Engineer: The target is an ArnR1-like winged helix-turn-helix domain-containing protein from candidate division MSBL1, and the chain shown may be only one domain of it. The binder is a nanobody.
Target sequence: MARSRCEIVSDILETVKNENDCKKTTIIRLANLDWDMASKYLNDLDKDGFLESFEDESKGNEVFELSKKGKLLLKSLKKIRKICTIL
Starting binder sequence: QVQLVEYGGGSVQAGGYLRLSCVASGSISKLDLMGWYRQAPGKERELVASILDDGYTTYADSVKGRFTISRDNAKNTVYLQMNSLKPEDTAVYYCAALSEGYGGQDYWGQGTQVTVSS

Co-folded model of the target and the binder:
């Protein structure tokens, strides 16, 4: 049983929320994705305004943070996931 | 700038084995992720296997148990051991690497042909 798209998005957003200096490789490892999935989901989430990417000042790594829109989406997804677990 | 060169492609009979290597050269700071993609004629390119600098690996379902990825960080080299080869493994195999420095950059090799005959 593969995760749904919403479950994957929730796992990515949760990872980005919880990890300092969250890199693509962090998301691959902690959201349990492969390279292609991580690339496609991060691109979609950035285009839709749920993530922001920056170059960190210490090492120049590309890092991700939740936008305001992304924080709201994560809250909504967690409520939905909780409801689906009860049902 | 980073250049990736693949070695070890060729022709083999079904059930055989091949070992690919990919050497990264140039102005290399750190390759956080290395891997192998493949593309058969008329198909989209697909991820075969990837490996992080700490040894964490992923594999496509179609190759699990048959292919093993490994890397030598000191040599900036990634390997793909391909066992129990099948005709459907026939493709051009591309080495790829990700450096997350300087806003993140992907690098690609020129590709090496792997042909598996029945």
């Amino acid at each position: 049983m593969a995760r749904s798209r919403c479950e994957i998005v929730s796992d990515i957003l949760e990872t980005v929320k919880n990890e300092n200096d969250c890199k693509k490789t962090t998301i691959i490892r902690l959201a349990n994705l492969d390279w292609d999935m991580a690339s496609k989901y991060l691109n979609d989430l950035d285009k839709d305004g749920f993530l922001e990417s920056f170059e960190d000042e210490s090492k120049g790594n590309e890092v991700f943070e939740l936008s305001k829109k992304g924080k709201l989406l994560l809250k909504s997804l967690k409520k939905i996931r909780k409801i689906c677990t009860i049902l | 700038q980073v250049q990736l060169v693949e070695y070890g492609g060729g022709s083999v009979q079904a059930g055989g084995y091949l070992r690919l290597s990919c050497v990264a050269s140039g102005s290399i700071s750190k390759l956080d992720l290395m891997g192998w993609y493949r593309q058969a004629p008329g198909k989209e390119r697909e991820l075969v296997a990837s490996i992080l600098d700490d040894g964490y690996t992923t594999y496509a379902d179609s190759v699990k148990g048959r292919f093993t990825i490994s890397r030598d960080n000191a040599k900036n080299t990634v390997y793909l051991q391909m066992n129990s080869l099948k005709p459907e493994d026939t493709a051009v195999y591309y080495c790829a690497a990700l450096s997350e420095g300087y806003g993140g950059q992907d690098y690609w090799g020129q590709g090496t042909q792997v042909t598996v005959s029945s």
Where on the target does the binder sit?

Analyst: Winged helix-turn-helix folds are common in DNA-binding proteins. The site combines helix residues K24, T25, I28, R29, W35 and D36, strand residues E55, G60, N61 and E62, and loop residues K23, N32, L33 and D34. It is a greasy patch around W35, ringed by charges. The structures and the binding outcomes alike are computed, not measured.

Engineer: And how does the starting binder use that site?

Analyst: Binder L33 (CDR1), A96 and L98 (CDR3), and framework Y37 and L47 all pack on the target's W35. In CDR2, binder L52 covers T25, Y56 lies on R29, D54 forms a salt bridge with R29, and T58 touches D34. In CDR3, binder E100 pairs with the target's K23, while Y102 and G103 hydrogen-bond through their backbones to the strand at G60.

Engineer: The first step is E100->S/G104->A, both in CDR3. What happens?

Analyst: Predicted binding is weaker, so the starting design remains the running best. Binder E100 makes a salt bridge with the target's K23, hydrogen bonds to T25 and to the backbones of K24 and T25, and a backbone pairing with E62. G104 only grazes E62. Serine is short and uncharged, so it cannot keep the salt bridge, which may contribute. The new model is too uncertain to show what replaces these contacts, and the two substitutions are not separated.

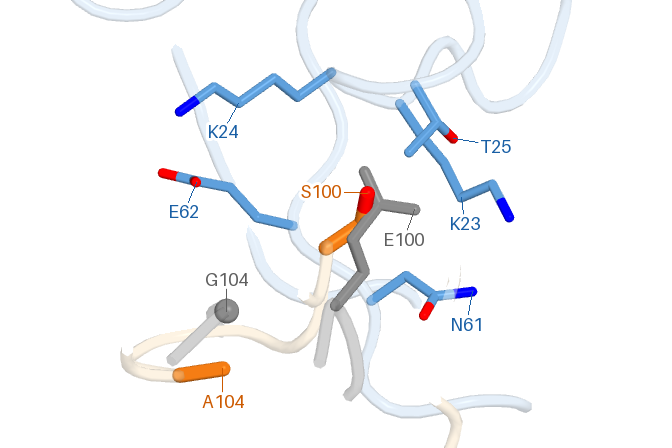
Close-up of E100->S/G104->A, with the old side chains in gray, the new ones in orange, and target residues K23, K24, T25, N61 and E62 in blue. Here and below, any dashes link polar atoms that lie close in one sampled model; the description keeps to bonds found in a majority of the models.

Engineer: Next is D32->Q in CDR1.

Analyst: This is inferior by the score, and D32 stays. In the running best it sits at the edge of the target's K23 and T25, with only slight contact. Glutamine is polar but neutral, so a plausible cost is the lost negative charge near K23. The modelled position of Q32 is not reliable enough to confirm that.

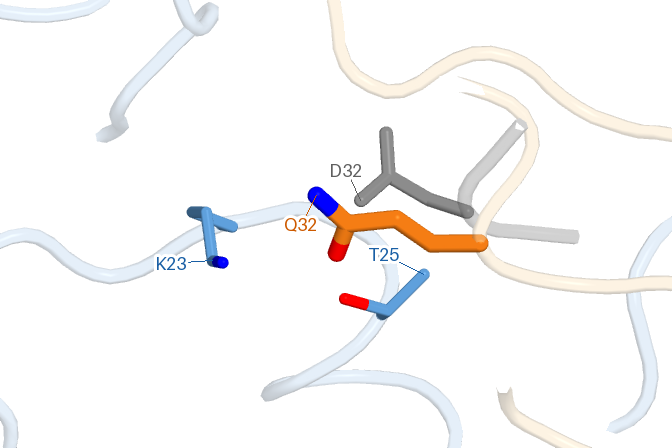
Close-up of D32->Q near target residues K23 and T25.

Engineer: Now T58->Y/A96->F, one in CDR2 and one in CDR3.

Analyst: A predicted loss; neither substitution is kept. Binder T58 rests on the target's D34, and A96 on W35. Both replacements are much larger, so crowding is a reasonable inference, but the model does not settle where they go. Nor does this step show which one does the harm.

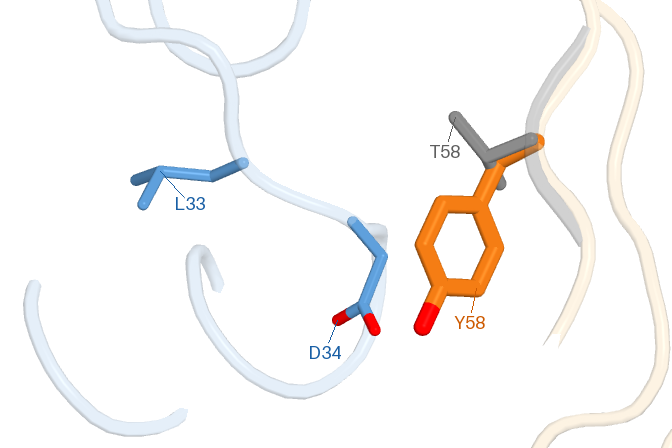
Close-up of T58->Y, laid onto the earlier design's pose, with target residues L33 and D34.

Engineer: What about L98->Y in CDR3?

Analyst: Predicted binding is much stronger, and Y98 enters the running best. Leucine packs only on the target's W35; tyrosine packs on W35 and K24 and also hydrogen-bonds to E62. An aromatic ring with a polar hydroxyl probably suits a spot where a greasy surface meets a charged one. The gain comes even though binder E100 gives up its bonds to the backbones of K24 and T25; it keeps its salt bridge with K23 and now touches N61.

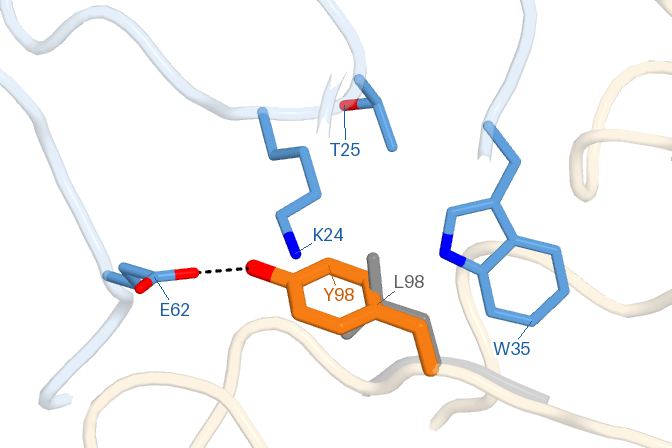
Close-up of L98->Y with target residues K24, T25, W35 and E62.

Engineer: Then D32->F/L33->F/G103->D, spanning CDR1 and CDR3.

Analyst: Much inferior by the score, so all three are dropped. Binder D32 lies near the target's T25, L33 packs on W35, and the backbone of G103 bonds to E55 and G60. Aspartate at 103 would bring a negative charge close to the target's E55, a possible source of repulsion. With three changes and no dependable placement for them, the blame cannot be divided.

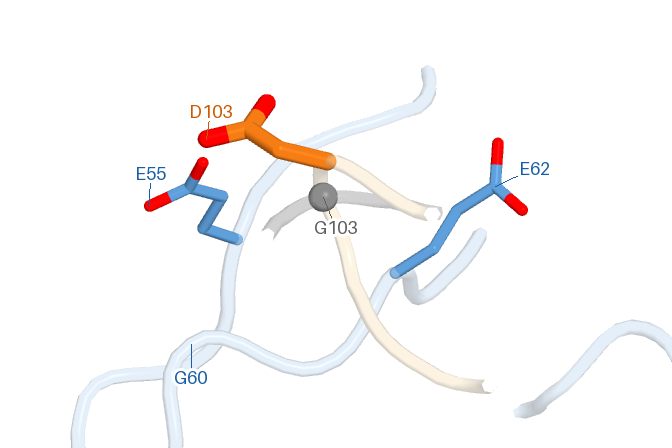
Close-up of G103->D, laid onto the earlier design's pose, with target residues E55, G60 and E62.

Engineer: The next step is Y98->G/E100->S.

Analyst: It is superior by the score, and both substitutions are carried forward. G98 barely reaches the target's W35, losing the packing on K24 and the bond to E62. S100 loses the salt bridge with K23 but bonds to N61 and keeps its backbone pairing with E62. Elsewhere, binder D32 now forms a salt bridge with K23, and K30 bonds to N61 and to the backbone of K59. D32 taking over K23 may offset the loss of E100's charge, but the contacts do not fully explain the gain, and it belongs to the pair.

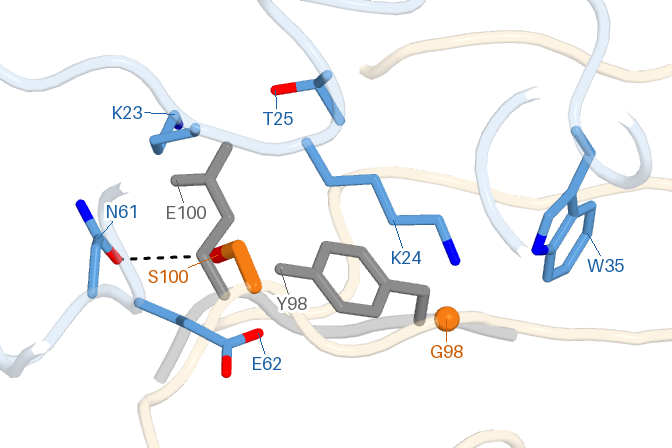
Close-up of Y98->G/E100->S with target residues K23, K24, T25, W35, N61 and E62.

Engineer: How does L33->T/D54->Y/G101->P fare?

Analyst: A large predicted loss, and the running best is unchanged. There, binder L33 packs on the target's I28 and W35, D54 holds a salt bridge with R29, and G101 skims G60, N61 and E62. Tyrosine has no charge to answer R29, which is one likely cost. The three are untested separately here, and the model leaves their new positions open.

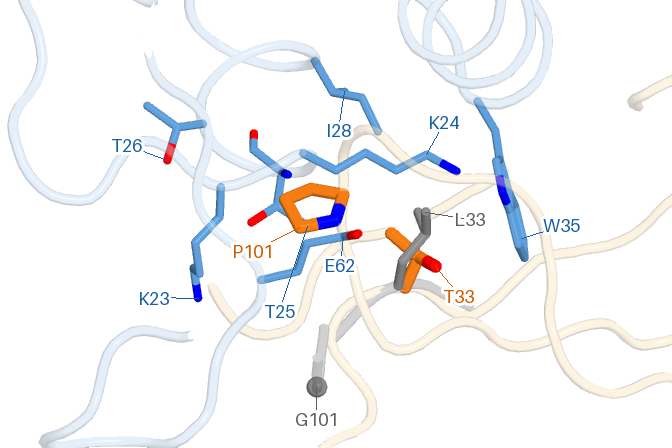
Close-up of L33->T/G101->P, laid onto the earlier design's pose, with target residues K23, K24, T25, T26, I28, W35 and E62.

Engineer: Y56->W in CDR2?

Analyst: Predicted binding is essentially unchanged, and Y56 is retained. Either side chain packs on the target's I28 and R29. Both are large and aromatic, which probably explains why the swap matters so little.

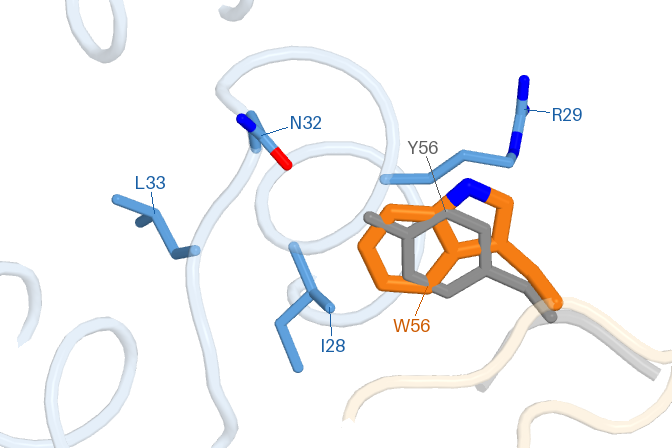
Close-up of Y56->W with target residues I28, R29, N32 and L33.

Engineer: Next, L52->F/Y102->D.

Analyst: Predicted binding is much weaker; neither change is kept. Binder L52 packs on the target's T25. Y102 packs on F54, E55 and E62 while its backbone pairs with G60. Aspartate would place a negative charge beside two acidic target residues, so repulsion is plausible. The pair is not resolved, and the new contacts are too uncertain to describe.

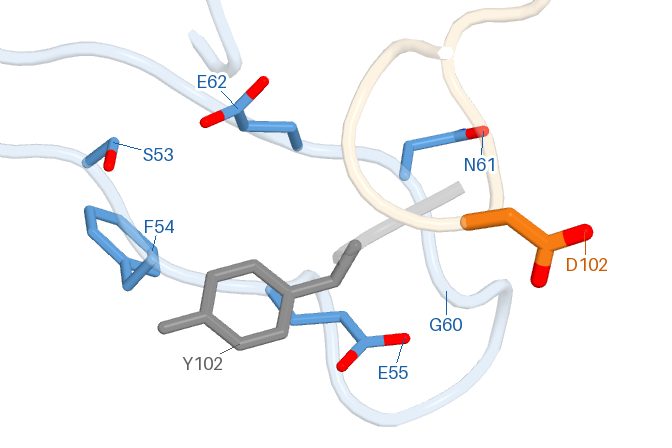
Close-up of Y102->D with target residues S53, F54, E55, G60, N61 and E62.

Engineer: And L52->F/Y56->P/Y102->I?

Analyst: Again much inferior by the score, and all three are set aside. The whole binder shifts in the model. F52 touches the target's R29 instead of T25, P56 has no lasting contact, and I102 keeps E55, E62 and the G60 backbone pairing but not F54. Binder Y37 gains bonds to D34 and to the backbone of W35, while D32 loses its salt bridge with K23 and K30 its bonds to N61 and K59. With so much moving together, no single cause can be named.

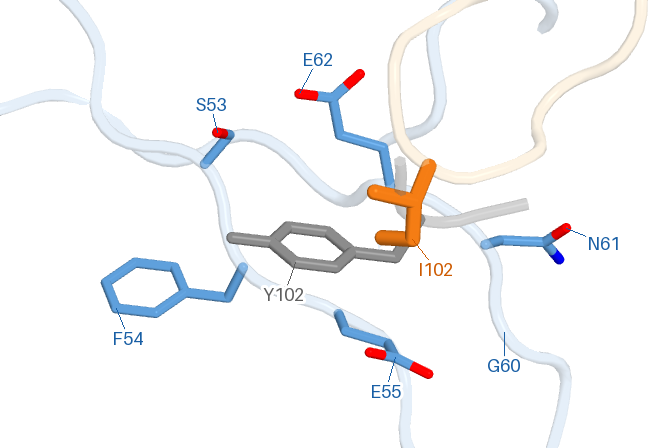
Close-up of Y102->I with target residues S53, F54, E55, G60, N61 and E62.

Engineer: Consider L33->I in CDR1.

Analyst: There is no clear predicted change, so L33 remains in the running best. Isoleucine keeps the packing on the target's W35 but drops I28, while binder L52 picks up contact with R29. The two side chains are similar in size and equally greasy, a likely reason for the near tie.

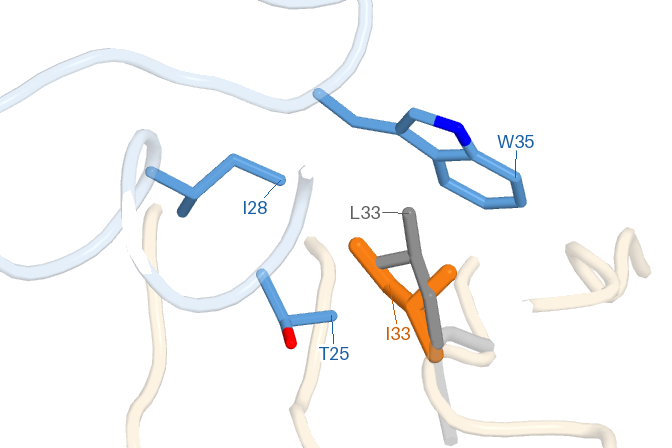
Close-up of L33->I with target residues T25, I28 and W35.

Engineer: What does G101->Q do in CDR3?

Analyst: A predicted loss; G101 stays. Q101 only brushes the target's K59, G60 and N61, so the longer side chain gains little. Meanwhile binder K30 loses its bonds to N61 and the K59 backbone, and L33 moves off I28. Added bulk probably disturbs the fit here, and new contacts from L52 to I28 and from S100 to N61 do not make up for it.

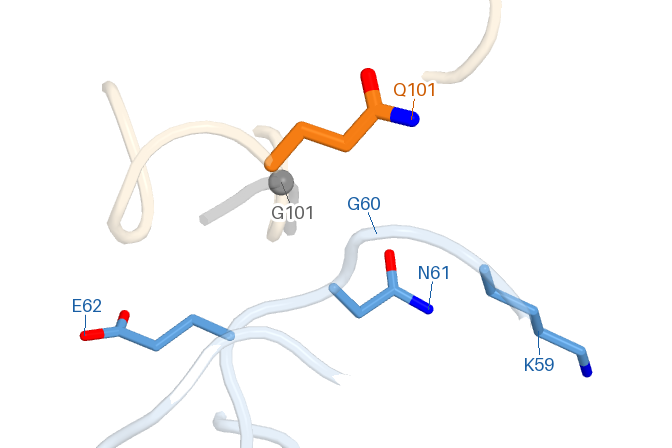
Close-up of G101->Q with target residues K59, G60, N61 and E62.

Engineer: Then L33->R/Y102->T.

Analyst: Predicted binding is much weaker, and both are rejected. Binder L33 packs on the target's I28 and W35, where a charged arginine is a poor match for a greasy surface. Threonine is also far smaller than the tyrosine that covers F54, E55 and E62. The model does not place either newcomer convincingly, and their effects remain entangled.

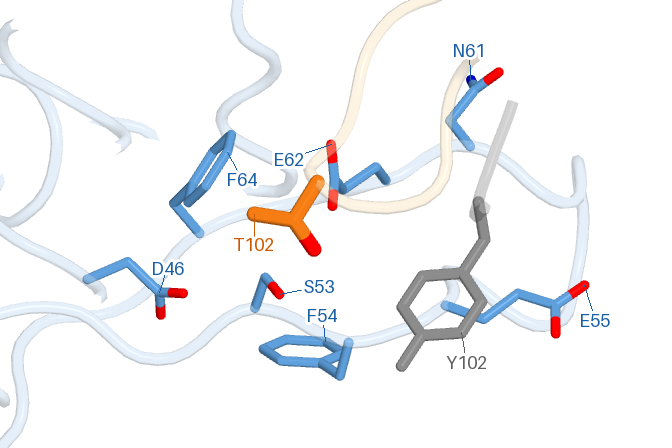
Close-up of Y102->T, laid onto the earlier design's pose, with target residues D46, S53, F54, E55, N61, E62 and F64.

Engineer: Y102->G by itself?

Analyst: A large predicted loss, so Y102 remains. G102 keeps the backbone pairing with the target's G60 but loses all the packing on F54, E55 and E62. That suggests the tyrosine side chain matters beyond its backbone. Binder K30 also loses its bond to N61; new packing by S50 on W35 and S100 on K23 does not rescue the design.

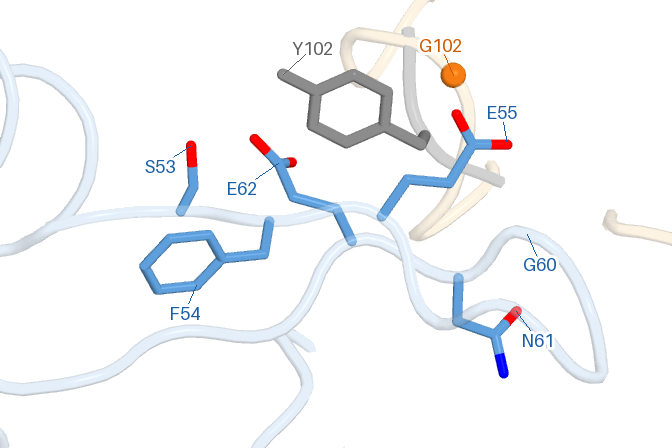
Close-up of Y102->G with target residues S53, F54, E55, G60, N61 and E62.

Engineer: A96->G, also alone.

Analyst: Much inferior by the score; A96 is kept. Alanine packs on the target's W35, and glycine makes no lasting contact. Losing a small greasy group against the tryptophan is a likely part of the cost, though it hardly seems enough for so large a drop. Binder D106 moves onto W35 without compensating.

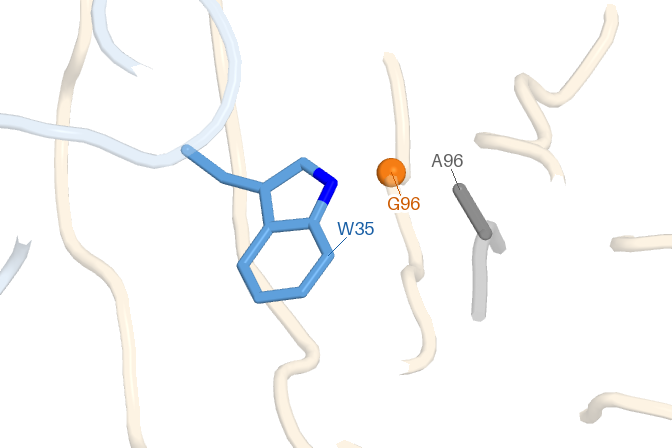
Close-up of A96->G with target residue W35.

Engineer: Now three in CDR2: L52->G/D54->G/T58->P.

Analyst: Predicted binding is much weaker, and the running best stands. Binder L52 covers the target's T25, D54 pairs with R29, and T58 packs on D34. Glycine at 52 and 54 removes both the greasy contact and the charge, which could plausibly account for much of the loss. The shares are unknown, as is the new arrangement.

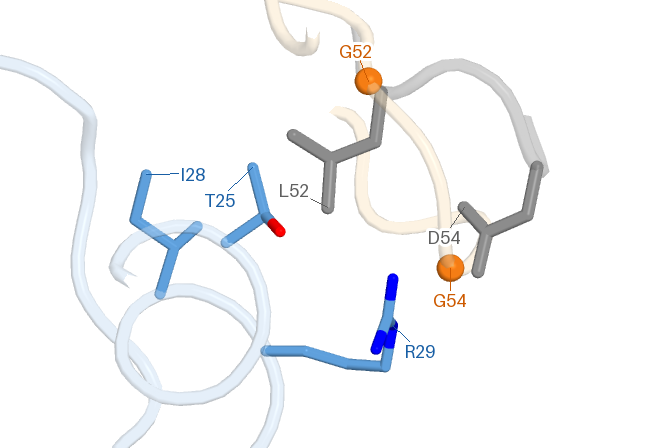
Close-up of L52->G/D54->G, laid onto the earlier design's pose, with target residues T25, I28 and R29.

Engineer: And L52->F on its own?

Analyst: A large predicted loss, and L52 stays. F52 actually touches more of the target, packing on T25, I28 and R29. Yet binder D32 loses its salt bridge with K23, K30 its bond to N61, and Y37 its bond to D36, although Y37 gains bonds to D34 and the W35 backbone. The bulkier ring probably pushes its neighbors out of place. More contact at one position is not a better interface.

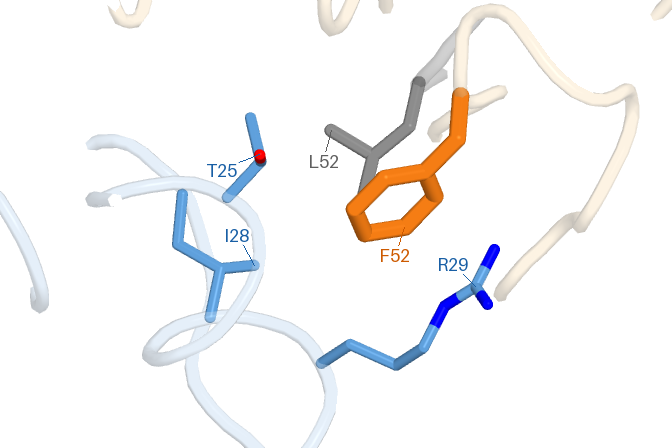
Close-up of L52->F with target residues T25, I28 and R29.

Engineer: G101->H?

Analyst: Much inferior by the score, so glycine remains. H101 packs on the target's E62, but binder S100 trades its backbone pairing with E62 for one with K24. Y102 leaves F54 and bonds to D46, and K30 loses N61. A bulky side chain at 101 probably displaces the loop around it.

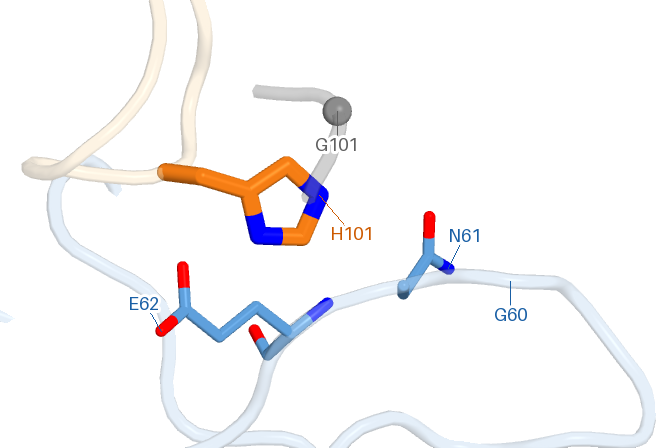
Close-up of G101->H, with the old binder laid onto the new pose, and target residues G60, N61 and E62.

Engineer: Next comes L33->I/G98->Y/D106->E.

Analyst: Predicted binding is stronger, and all three join the running best. Y98 again packs on the target's K24 and W35 and bonds to E62, which G98 cannot do; this is a likely contributor. I33 packs on T25 and W35, while E106 only grazes W35, as D106 does. Binder S50 returns to W35, and G103 regains its backbone pairing with G60. K30 loses its bonds to N61 and K59, and Y102 leaves F54. The gain belongs to the trio, since D106->E is never tested alone.

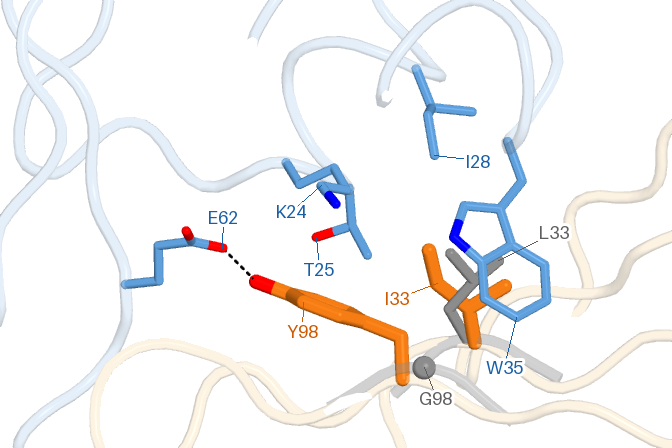
Close-up of L33->I/G98->Y with target residues K24, T25, I28, W35 and E62.

Engineer: Which design finishes as the best?

Analyst: This one, with L33->I/L98->Y/E100->S/D106->E relative to the start. Its predicted binding is much stronger than the starting design's.
Final binder sequence: QVQLVEYGGGSVQAGGYLRLSCVASGSISKLDIMGWYRQAPGKERELVASILDDGYTTYADSVKGRFTISRDNAKNTVYLQMNSLKPEDTAVYYCAAYSSGYGGQEYWGQGTQVTVSS

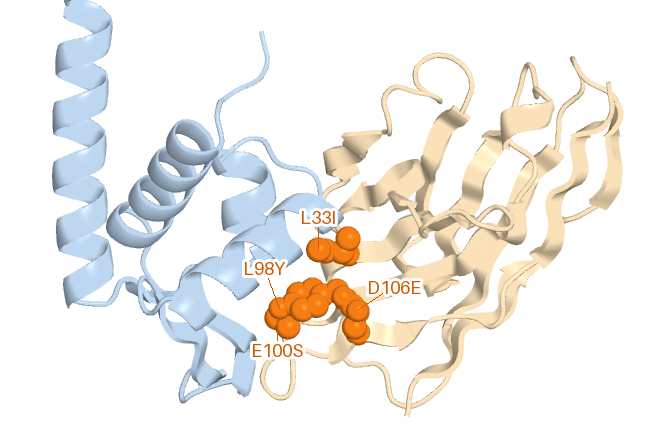
The whole final complex, with the target in pale blue, the binder in pale orange, and the side chains that differ from the start as orange spheres.

Engineer: So what does this target want from a binder?

Analyst: The predictions favor a snug, greasy cover over the target's W35, with matched polar groups around it. At binder position 98, tyrosine is favored for reaching W35, K24 and E62 together. Position 33 accepts leucine or isoleucine; the steps with threonine, arginine or phenylalanine there all lose, though always alongside other changes. Position 96 favors alanine: glycine alone costs a lot, and phenylalanine fails in a pair.

In CDR2, leucine at 52 is favored over phenylalanine, even though the ring touches more. An acid at 54 suits the target's R29, with support only from combined changes. A large aromatic at 56 works as either tyrosine or tryptophan.

Near the strand, glycine at 101 is favored, since glutamine and histidine each lose alone. Tyrosine at 102 is worth keeping, although its side-chain packing varies between models. Serine at 100 can work by bonding to N61, but its value depends on its surroundings: it sits in one losing pair and one winning pair. An acid at 32 suits K23, and the final model shows that salt bridge.

Things to avoid are extra bulk where the fit is tight, charge against the greasy patch, and new acids beside the target's E55 and E62. One weak point remains: binder K30 lies close to the target's K23, like charge near like, and no step tests a change there.